# Designing a minibinder against a PhzF family protein

The binder covered a surface formed by the target's N-terminal loop, a short strand and one face of a neighboring helix. The target was a PhzF family phenazine biosynthesis protein from Actinomycetes, possibly a single domain of it.

Target sequence: MTSLPRHRPFAQVDVFSAEPCRGNPVAVVLDGSDLTDEQMARFARWTNLSETTFVLPPTSPDADYRLRIFTPDRELPFAGHPTLGSARAWLAAGNSPHTPVLVQECAAGLVRIHPSPDDDAALAF

Starting binder, 66 residues: SREEEIEKLIDELIEELRKNKKPFFGFYPEIDLLYIAYIDKNGNAVVKARYEDDDGKEVDVERVAR

Predicted complex (target, then binder):
């Protein structure tokens, strides 16, 4: 084995809080840089969660990060549940947005995510 | 052997997990191995991996260590 693997921060987030049964968790790879499409898809298939996401450096100067979203079977350009879950994981990892409004870049364009004024952990579109 | 390589990698992942204590994901491309590592609710180090054996079949491995 000629190189050591790169360990990437990982989180599993339950977006719809409070349900006592099975939640609908999102797996979040907080650093998906340099992963291939095939590697991302293979990991998403393995988690077998509704969505698995990868946080990437943005290409737009207006975005805080870029997000790629996978189901076990395909990539989605945007989905609300994994967007909110990934934003929570990104903030919990100690990252800070450029402004109080978080801006996600994805294939659907830029998505603005707002903290709730009454609950710092709550996020909305 | 492939199995010996996987066991040695898992030993290294457990050691890294005990130092870092934070969950991580990785990909070891030489053998198409995916892995995650985390500390469970009981304080155990957990490593899960999936790799492709010499016959092209996917193999899952899990190690739980106190």
């Amino acid at each position: 084995m000629t190189s050591l693997p790169r360990h990437r921060p990982f989180a599993q987030v339950d977006v719809f809080s409070a349900e006592p049964c099975r939640g609908n968790p999102v797996a979040v790879v907080l650093d998906g840089s340099d992963l291939t499409d095939e590697q991302m898809a293979r990991f998403a298939r393995w988690t077998n969660l509704s969505e698995t996401t990868f946080v990437l450096p943005p290409t737009s100067p207006d975005a805080d990060y870029r997000l790629r979203i996978f189901t076990p079977d395909r990539e989605l350009p945007f989905a609300g549940h994994p967007t909110l879950g990934s934003a929570r994981a990104w903030l919990a990892a100690g990252n800070s947005p450029h402004t109080p409004v978080l801006v996600q870049e994805c294939a659907a364009g830029l998505v603005r995510i707002h903290p709730s004024p009454d609950d710092d952990a709550a996020l909305a579109f | 052997s492939r199995e010996e390589e996987i066991e040695k990698l898992i030993d290294e992942l457990i050691e890294e997990l005990r130092k870092n204590k934070k969950p991580f994901f990785g990909f070891y491309p030489e053998i198409d191995l995916l892995y995650i590592a985390y500390i469970d609710k009981n304080g155990n180090a957990v490593v899960k991996a999936r790799y492709e054996d010499d016959d092209g079949k996917e193999v899952d491995v899990e190690r739980v260590a106190r």

All structures and effects described here were predicted by computation, and none was tested in the laboratory. Each round was compared with the parent sequence, the best design up to that point, and all substitutions were in the binder.

## Round 1: R50H

R50H left predicted binding essentially unchanged. Histidine lay against target W46 as arginine had, from the binder's third strand, and binder D60 gained a hydrogen bond to that tryptophan. Either side chain can stack on an indole ring, which may explain the tie. The parent sequence stayed.

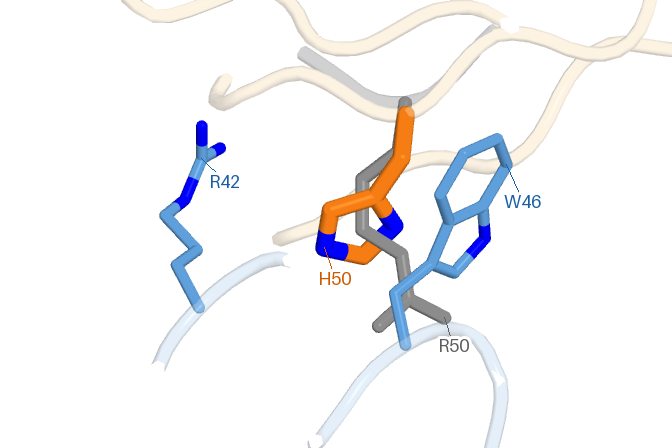
R50H beside target R42 and W46, with the old side chain in gray, the new one in orange and target residues in blue. In every panel, a dashed line is a polar contact in that particular model; the text follows the consensus of the predictions, so the two can differ.

## Round 2: E5K and L34F

Together, E5K and L34F were predicted to improve binding. Position 5, in the binder's helix, only grazed target M1 before and after. On the second strand, phenylalanine kept leucine's contacts with target R42, F43 and W46 and also reached Q39. Binder D60 gained a hydrogen bond to target W46, while binder I36 lost touch with it. Fuller coverage of the target helix may have helped, though neither substitution was tested alone. Both were carried forward.

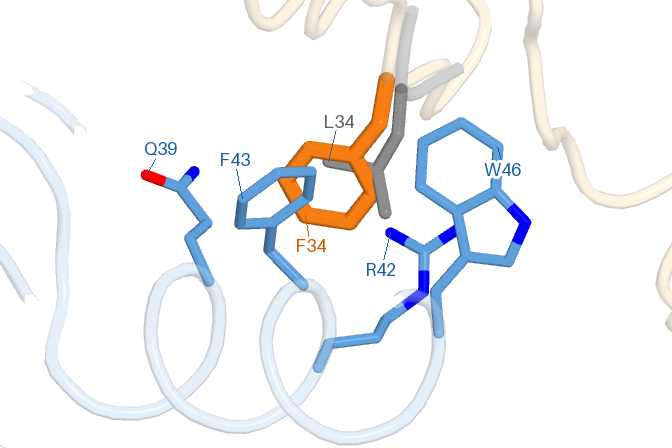
L34F with target Q39, R42, F43 and W46.

## Round 3: E30L

Predicted binding was about the same with E30L. This loop glutamate had only brushed target T2, and leucine found no lasting contact, so there was apparently little to gain or lose. It was not kept.

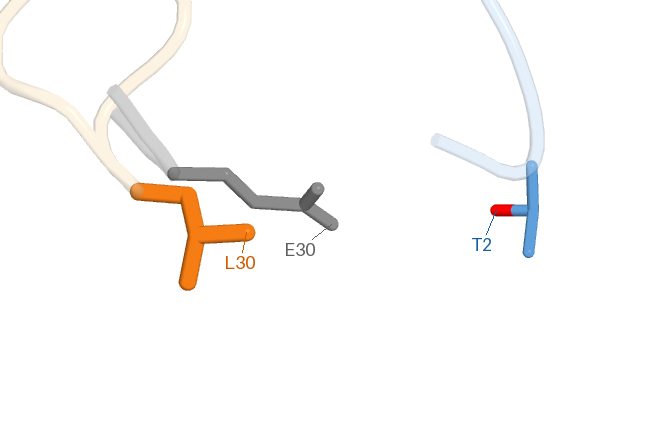
E30L near target T2.

## Round 4: P23V and F24S

The design with P23V and F24S was predicted to bind much worse and was discarded. Binder P23 had rested against target F10 and shared a backbone hydrogen bond with it, while F24, on the first strand, had covered target H7. The variant could not be placed reliably on the target. Losing proline's rigidity, the aromatic ring or both may have been responsible.

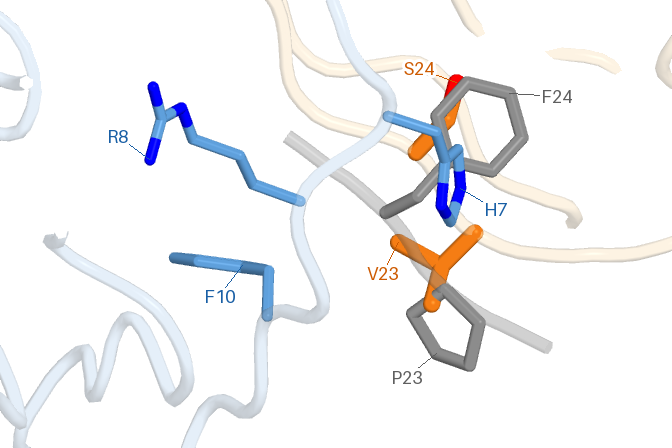
P23V and F24S with target H7, R8 and F10.

## Round 5: F34K

F34K was expected to reduce affinity sharply. Lysine still lay against target R42, F43 and W46 but no longer reached Q39, and binder I36 regained contact with W46. A positive charge probably fitted poorly among aromatic rings and beside an arginine. Phenylalanine was retained.

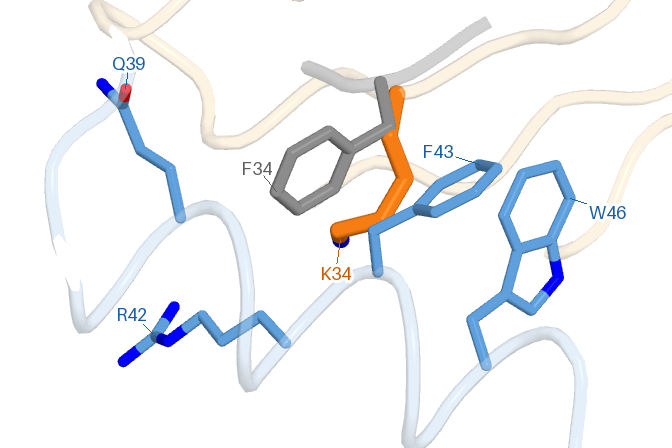
F34K with target Q39, R42, F43 and W46.

## Round 6: K48Y

K48Y was predicted to impair binding and was dropped. Both residues met target W46 from the third strand, so the contacts did not explain the loss. Lysine's flexible, charged chain may have suited the indole ring better.

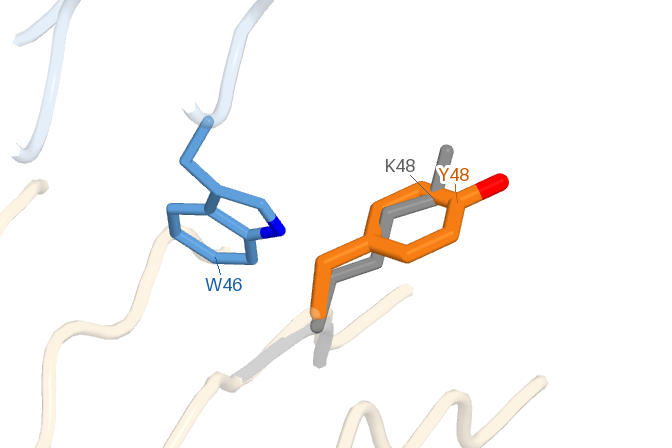
K48Y beside target W46.

## Round 7: I31S

With I31S, predicted binding hardly moved. Neither residue held a stable contact from this loop, and the loss of a salt bridge between binder D32 and target R42 carried no evident cost. The parent sequence was left as it was.

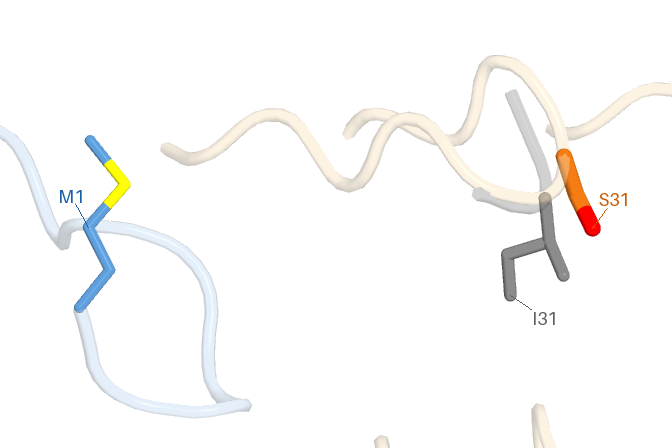
I31S near target M1.

## Round 8: Y35K

Predicted binding was greatly reduced by Y35K. The binder's second-strand tyrosine had lain against target P5 and H7 and hydrogen-bonded to H7. With lysine, no dependable binding arrangement emerged, suggesting that the ring, its hydroxyl or both helped hold the target's N-terminal loop. Tyrosine stayed.

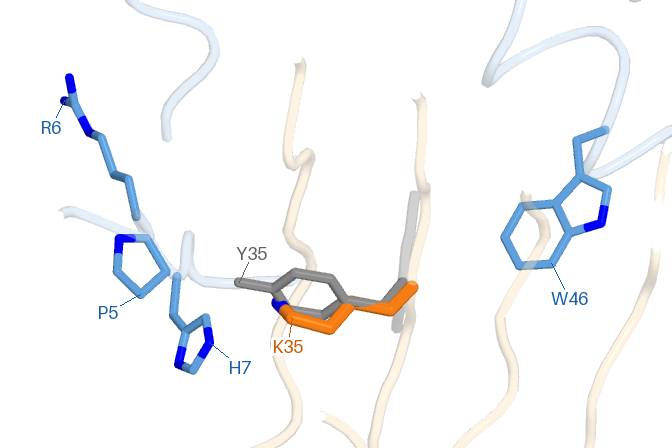
Y35K with target P5, R6, H7 and W46.

## Round 9: P23Q and E58D

The pair P23Q and E58D was predicted to bind worse. Glutamine touched target F10 and V13 and hydrogen-bonded to the F10 backbone, but proline's backbone-to-backbone bond was gone. On the fourth strand, the shorter aspartate scarcely reached target R42, with which glutamate had formed a salt bridge. Binder D60 also lost its bond to target W46. New contacts with target P5, V13 and F16 apparently did not compensate, and neither substitution was kept.

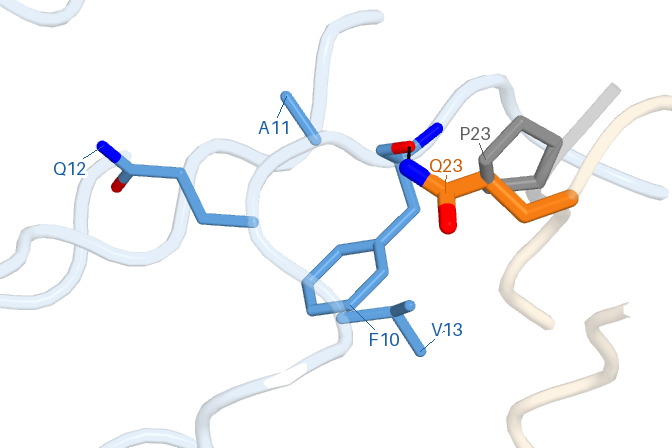
P23Q with target F10, A11, Q12 and V13.

## Round 10: F34W

F34W was expected to enhance affinity and entered the parent sequence. Tryptophan kept the contacts with target R42, F43 and W46 but not Q39. Binder L9 now met target L4, and binder F27 met target L35. The broad ring and this extra nonpolar contact may have outweighed a new close approach between two positive residues, binder R50 and target R42.

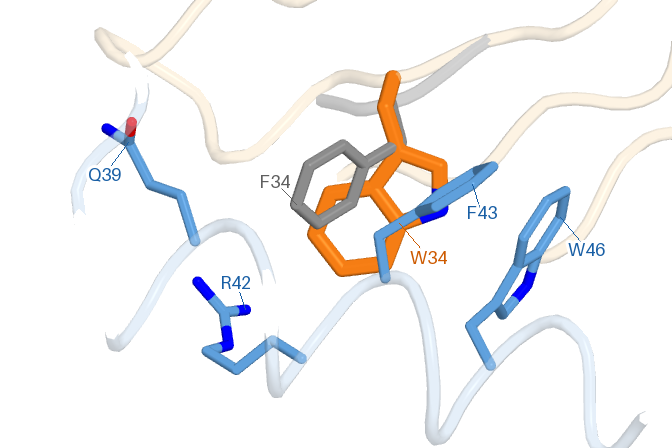
F34W with target Q39, R42, F43 and W46.

## Round 11: F27D and Y35F

Combining F27D with Y35F was predicted to impair binding severely. Binder F27, on the first strand, had covered target L35 and Q39, whereas aspartate only skimmed P5, R6, R8 and Q39. Phenylalanine at binder position 35 still touched target H7 but lost the hydrogen bond and the contact with P5. Binder L9 also left target L4. Either substitution could have done the damage, and both were rejected.

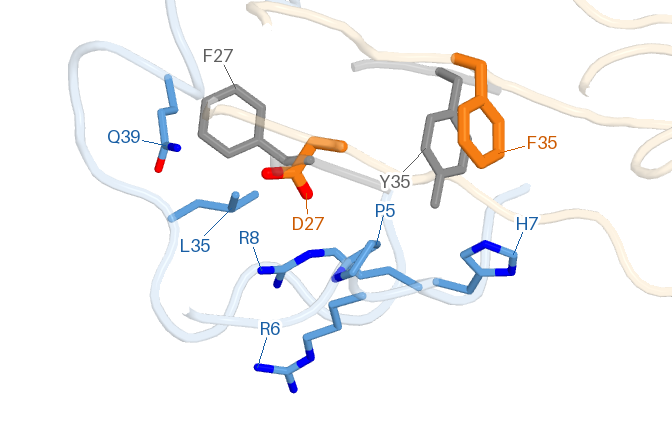
F27D and Y35F with target P5, R6, H7, R8, L35 and Q39.

## Round 12: I31T

The I31T variant was predicted to bind worse and was set aside. Isoleucine's faint contact with target M1 disappeared, as did the contact between binder F27 and target L35. Since serine had been tolerated here in an earlier parent sequence, an indirect effect seemed likelier than a need for isoleucine.

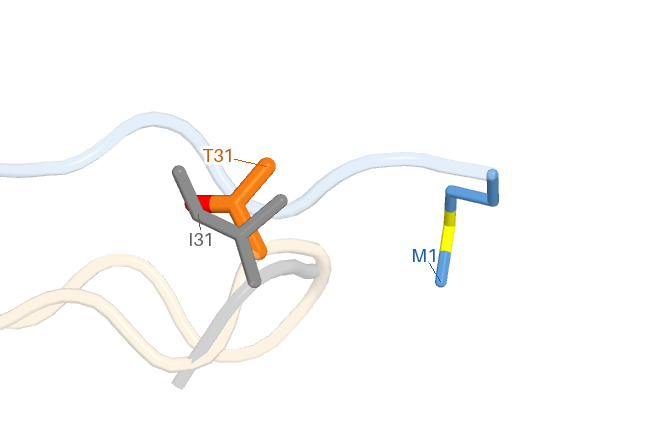
I31T near target M1.

## Round 13: L9F and F25W

Predicted binding was much reduced with L9F and F25W. Binder position 9, in the helix, traded target L4 for P5. On the first strand, tryptophan kept the backbone hydrogen bond to target R8 and contacts with R8, F10 and F43, but exchanged V29 for L35. The binder shifted: its F27 lost target L35 and Q39, and its W34 left target F43 for Q39. The added bulk may have crowded the interface, and neither substitution was retained.

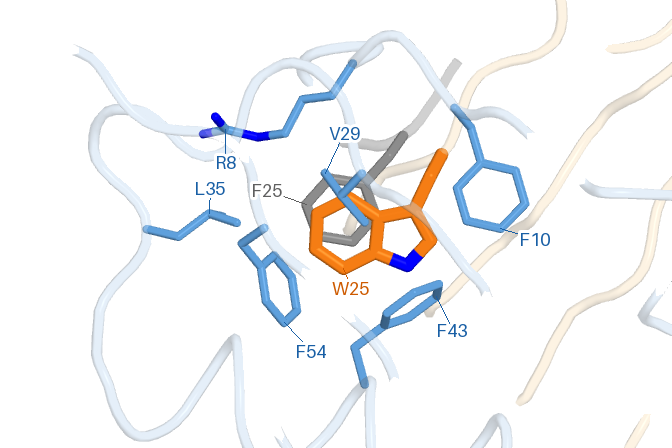
F25W with target R8, F10, V29, L35, F43 and F54.

## Round 14: F25A

F25A was predicted to improve binding and was carried forward. Alanine kept the backbone bond to target R8 and still touched F10 and F43, giving up the ring's contacts with R8 and V29. Binder W34 moved from target R42 toward L35 and hydrogen-bonded to the Q39 backbone, while the backbone of binder D32 bonded to target R42. Binder L9 and F27 lost target L4 and L35, respectively. A small side chain may have let its neighbors settle more favorably.

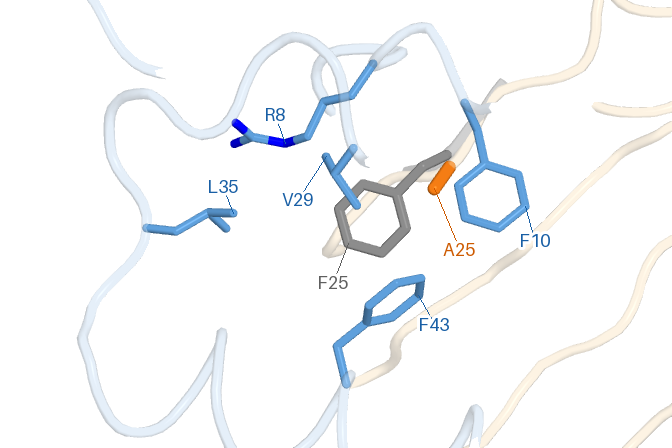
F25A with target R8, F10, V29, L35 and F43.

## Round 15: W34L and A49I

W34L with A49I was expected to enhance affinity, and both joined the parent sequence. Leucine touched target R42, F43 and W46, giving up tryptophan's contacts with L35 and Q39, including the hydrogen bond. Binder F27 now spread over target R8, L35 and F43, while binder D32 lost its salt bridge to target R42. Position 49 barely met target W46 with either residue. Leucine may have made room for F27, or isoleucine may have steadied the third strand; the two effects were not separated.

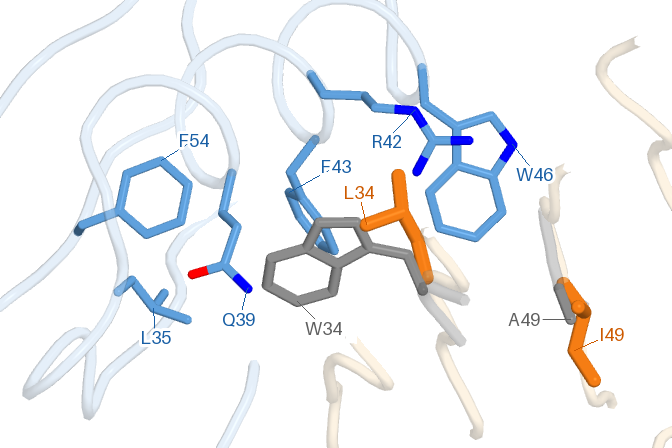
W34L and A49I with target L35, Q39, R42, F43, W46 and F54.

## Round 16: F24R and A25F

F24R together with A25F was predicted to bind far worse. Arginine still touched target H7, but binder E16 no longer did. The restored F25 kept the backbone bond and added contacts with target R8, V29 and L35, while binder F27 lost R8 and F43. Binder D32 regained its salt bridge to target R42. The two rings may have competed for space, though arginine could also have been at fault. Both substitutions were dropped.

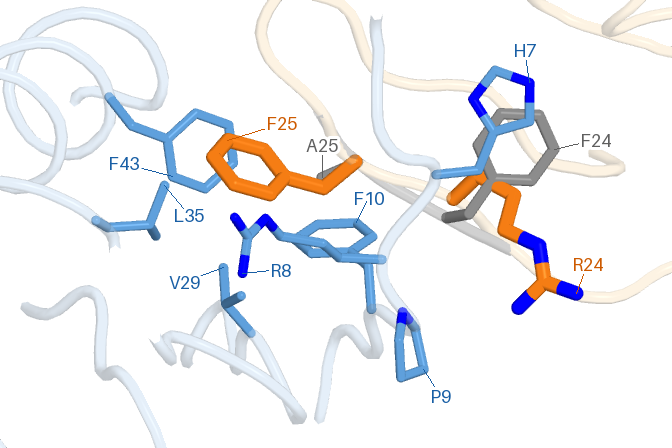
F24R and A25F with target H7, R8, P9, F10, V29, L35 and F43.

## What the predictions favored

The best design came from round 15. It differed from the start by E5K, F25A and A49I, and was predicted to bind much better, with a confidently modelled interface.

Final sequence: SREEKIEKLIDELIEELRKNKKPFAGFYPEIDLLYIAYIDKNGNAVVKIRYEDDDGKEVDVERVAR

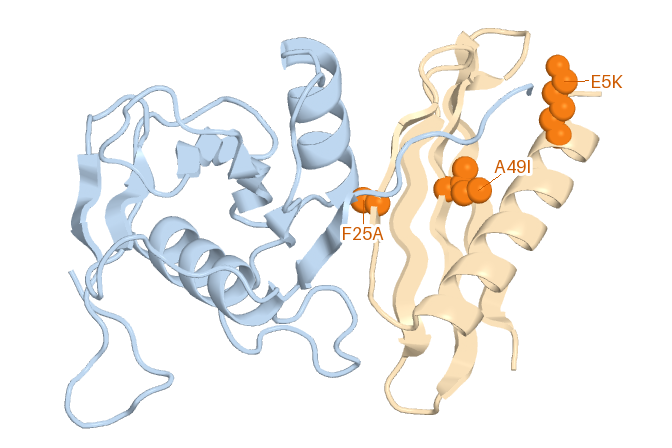
The final complex, with the target in pale blue, the binder in pale orange and side chains that differ from the start as orange spheres.

The predictions favored backbone hydrogen bonds from binder positions 23 and 25 to target F10 and R8, with proline at 23 and alanine at 25. Binder F24 and Y35 provided aromatic cover for target H7, and Y35 added a hydrogen bond.

Against the target helix, the preferred arrangement was nonpolar, with binder F27 over target L35, Q39 and F43, and binder L34 and I36 over F43 and W46. The best size at position 34 appeared to depend on its neighbors. At the edge, binder K48 and R50 flanked target W46, and binder E58 paired with target R42.

The predictions argued against lysine at binder positions 34 or 35, tyrosine at 48 and threonine at 31. Combinations that removed P23, F24 or F27, or put a large ring at 25, also fared poorly.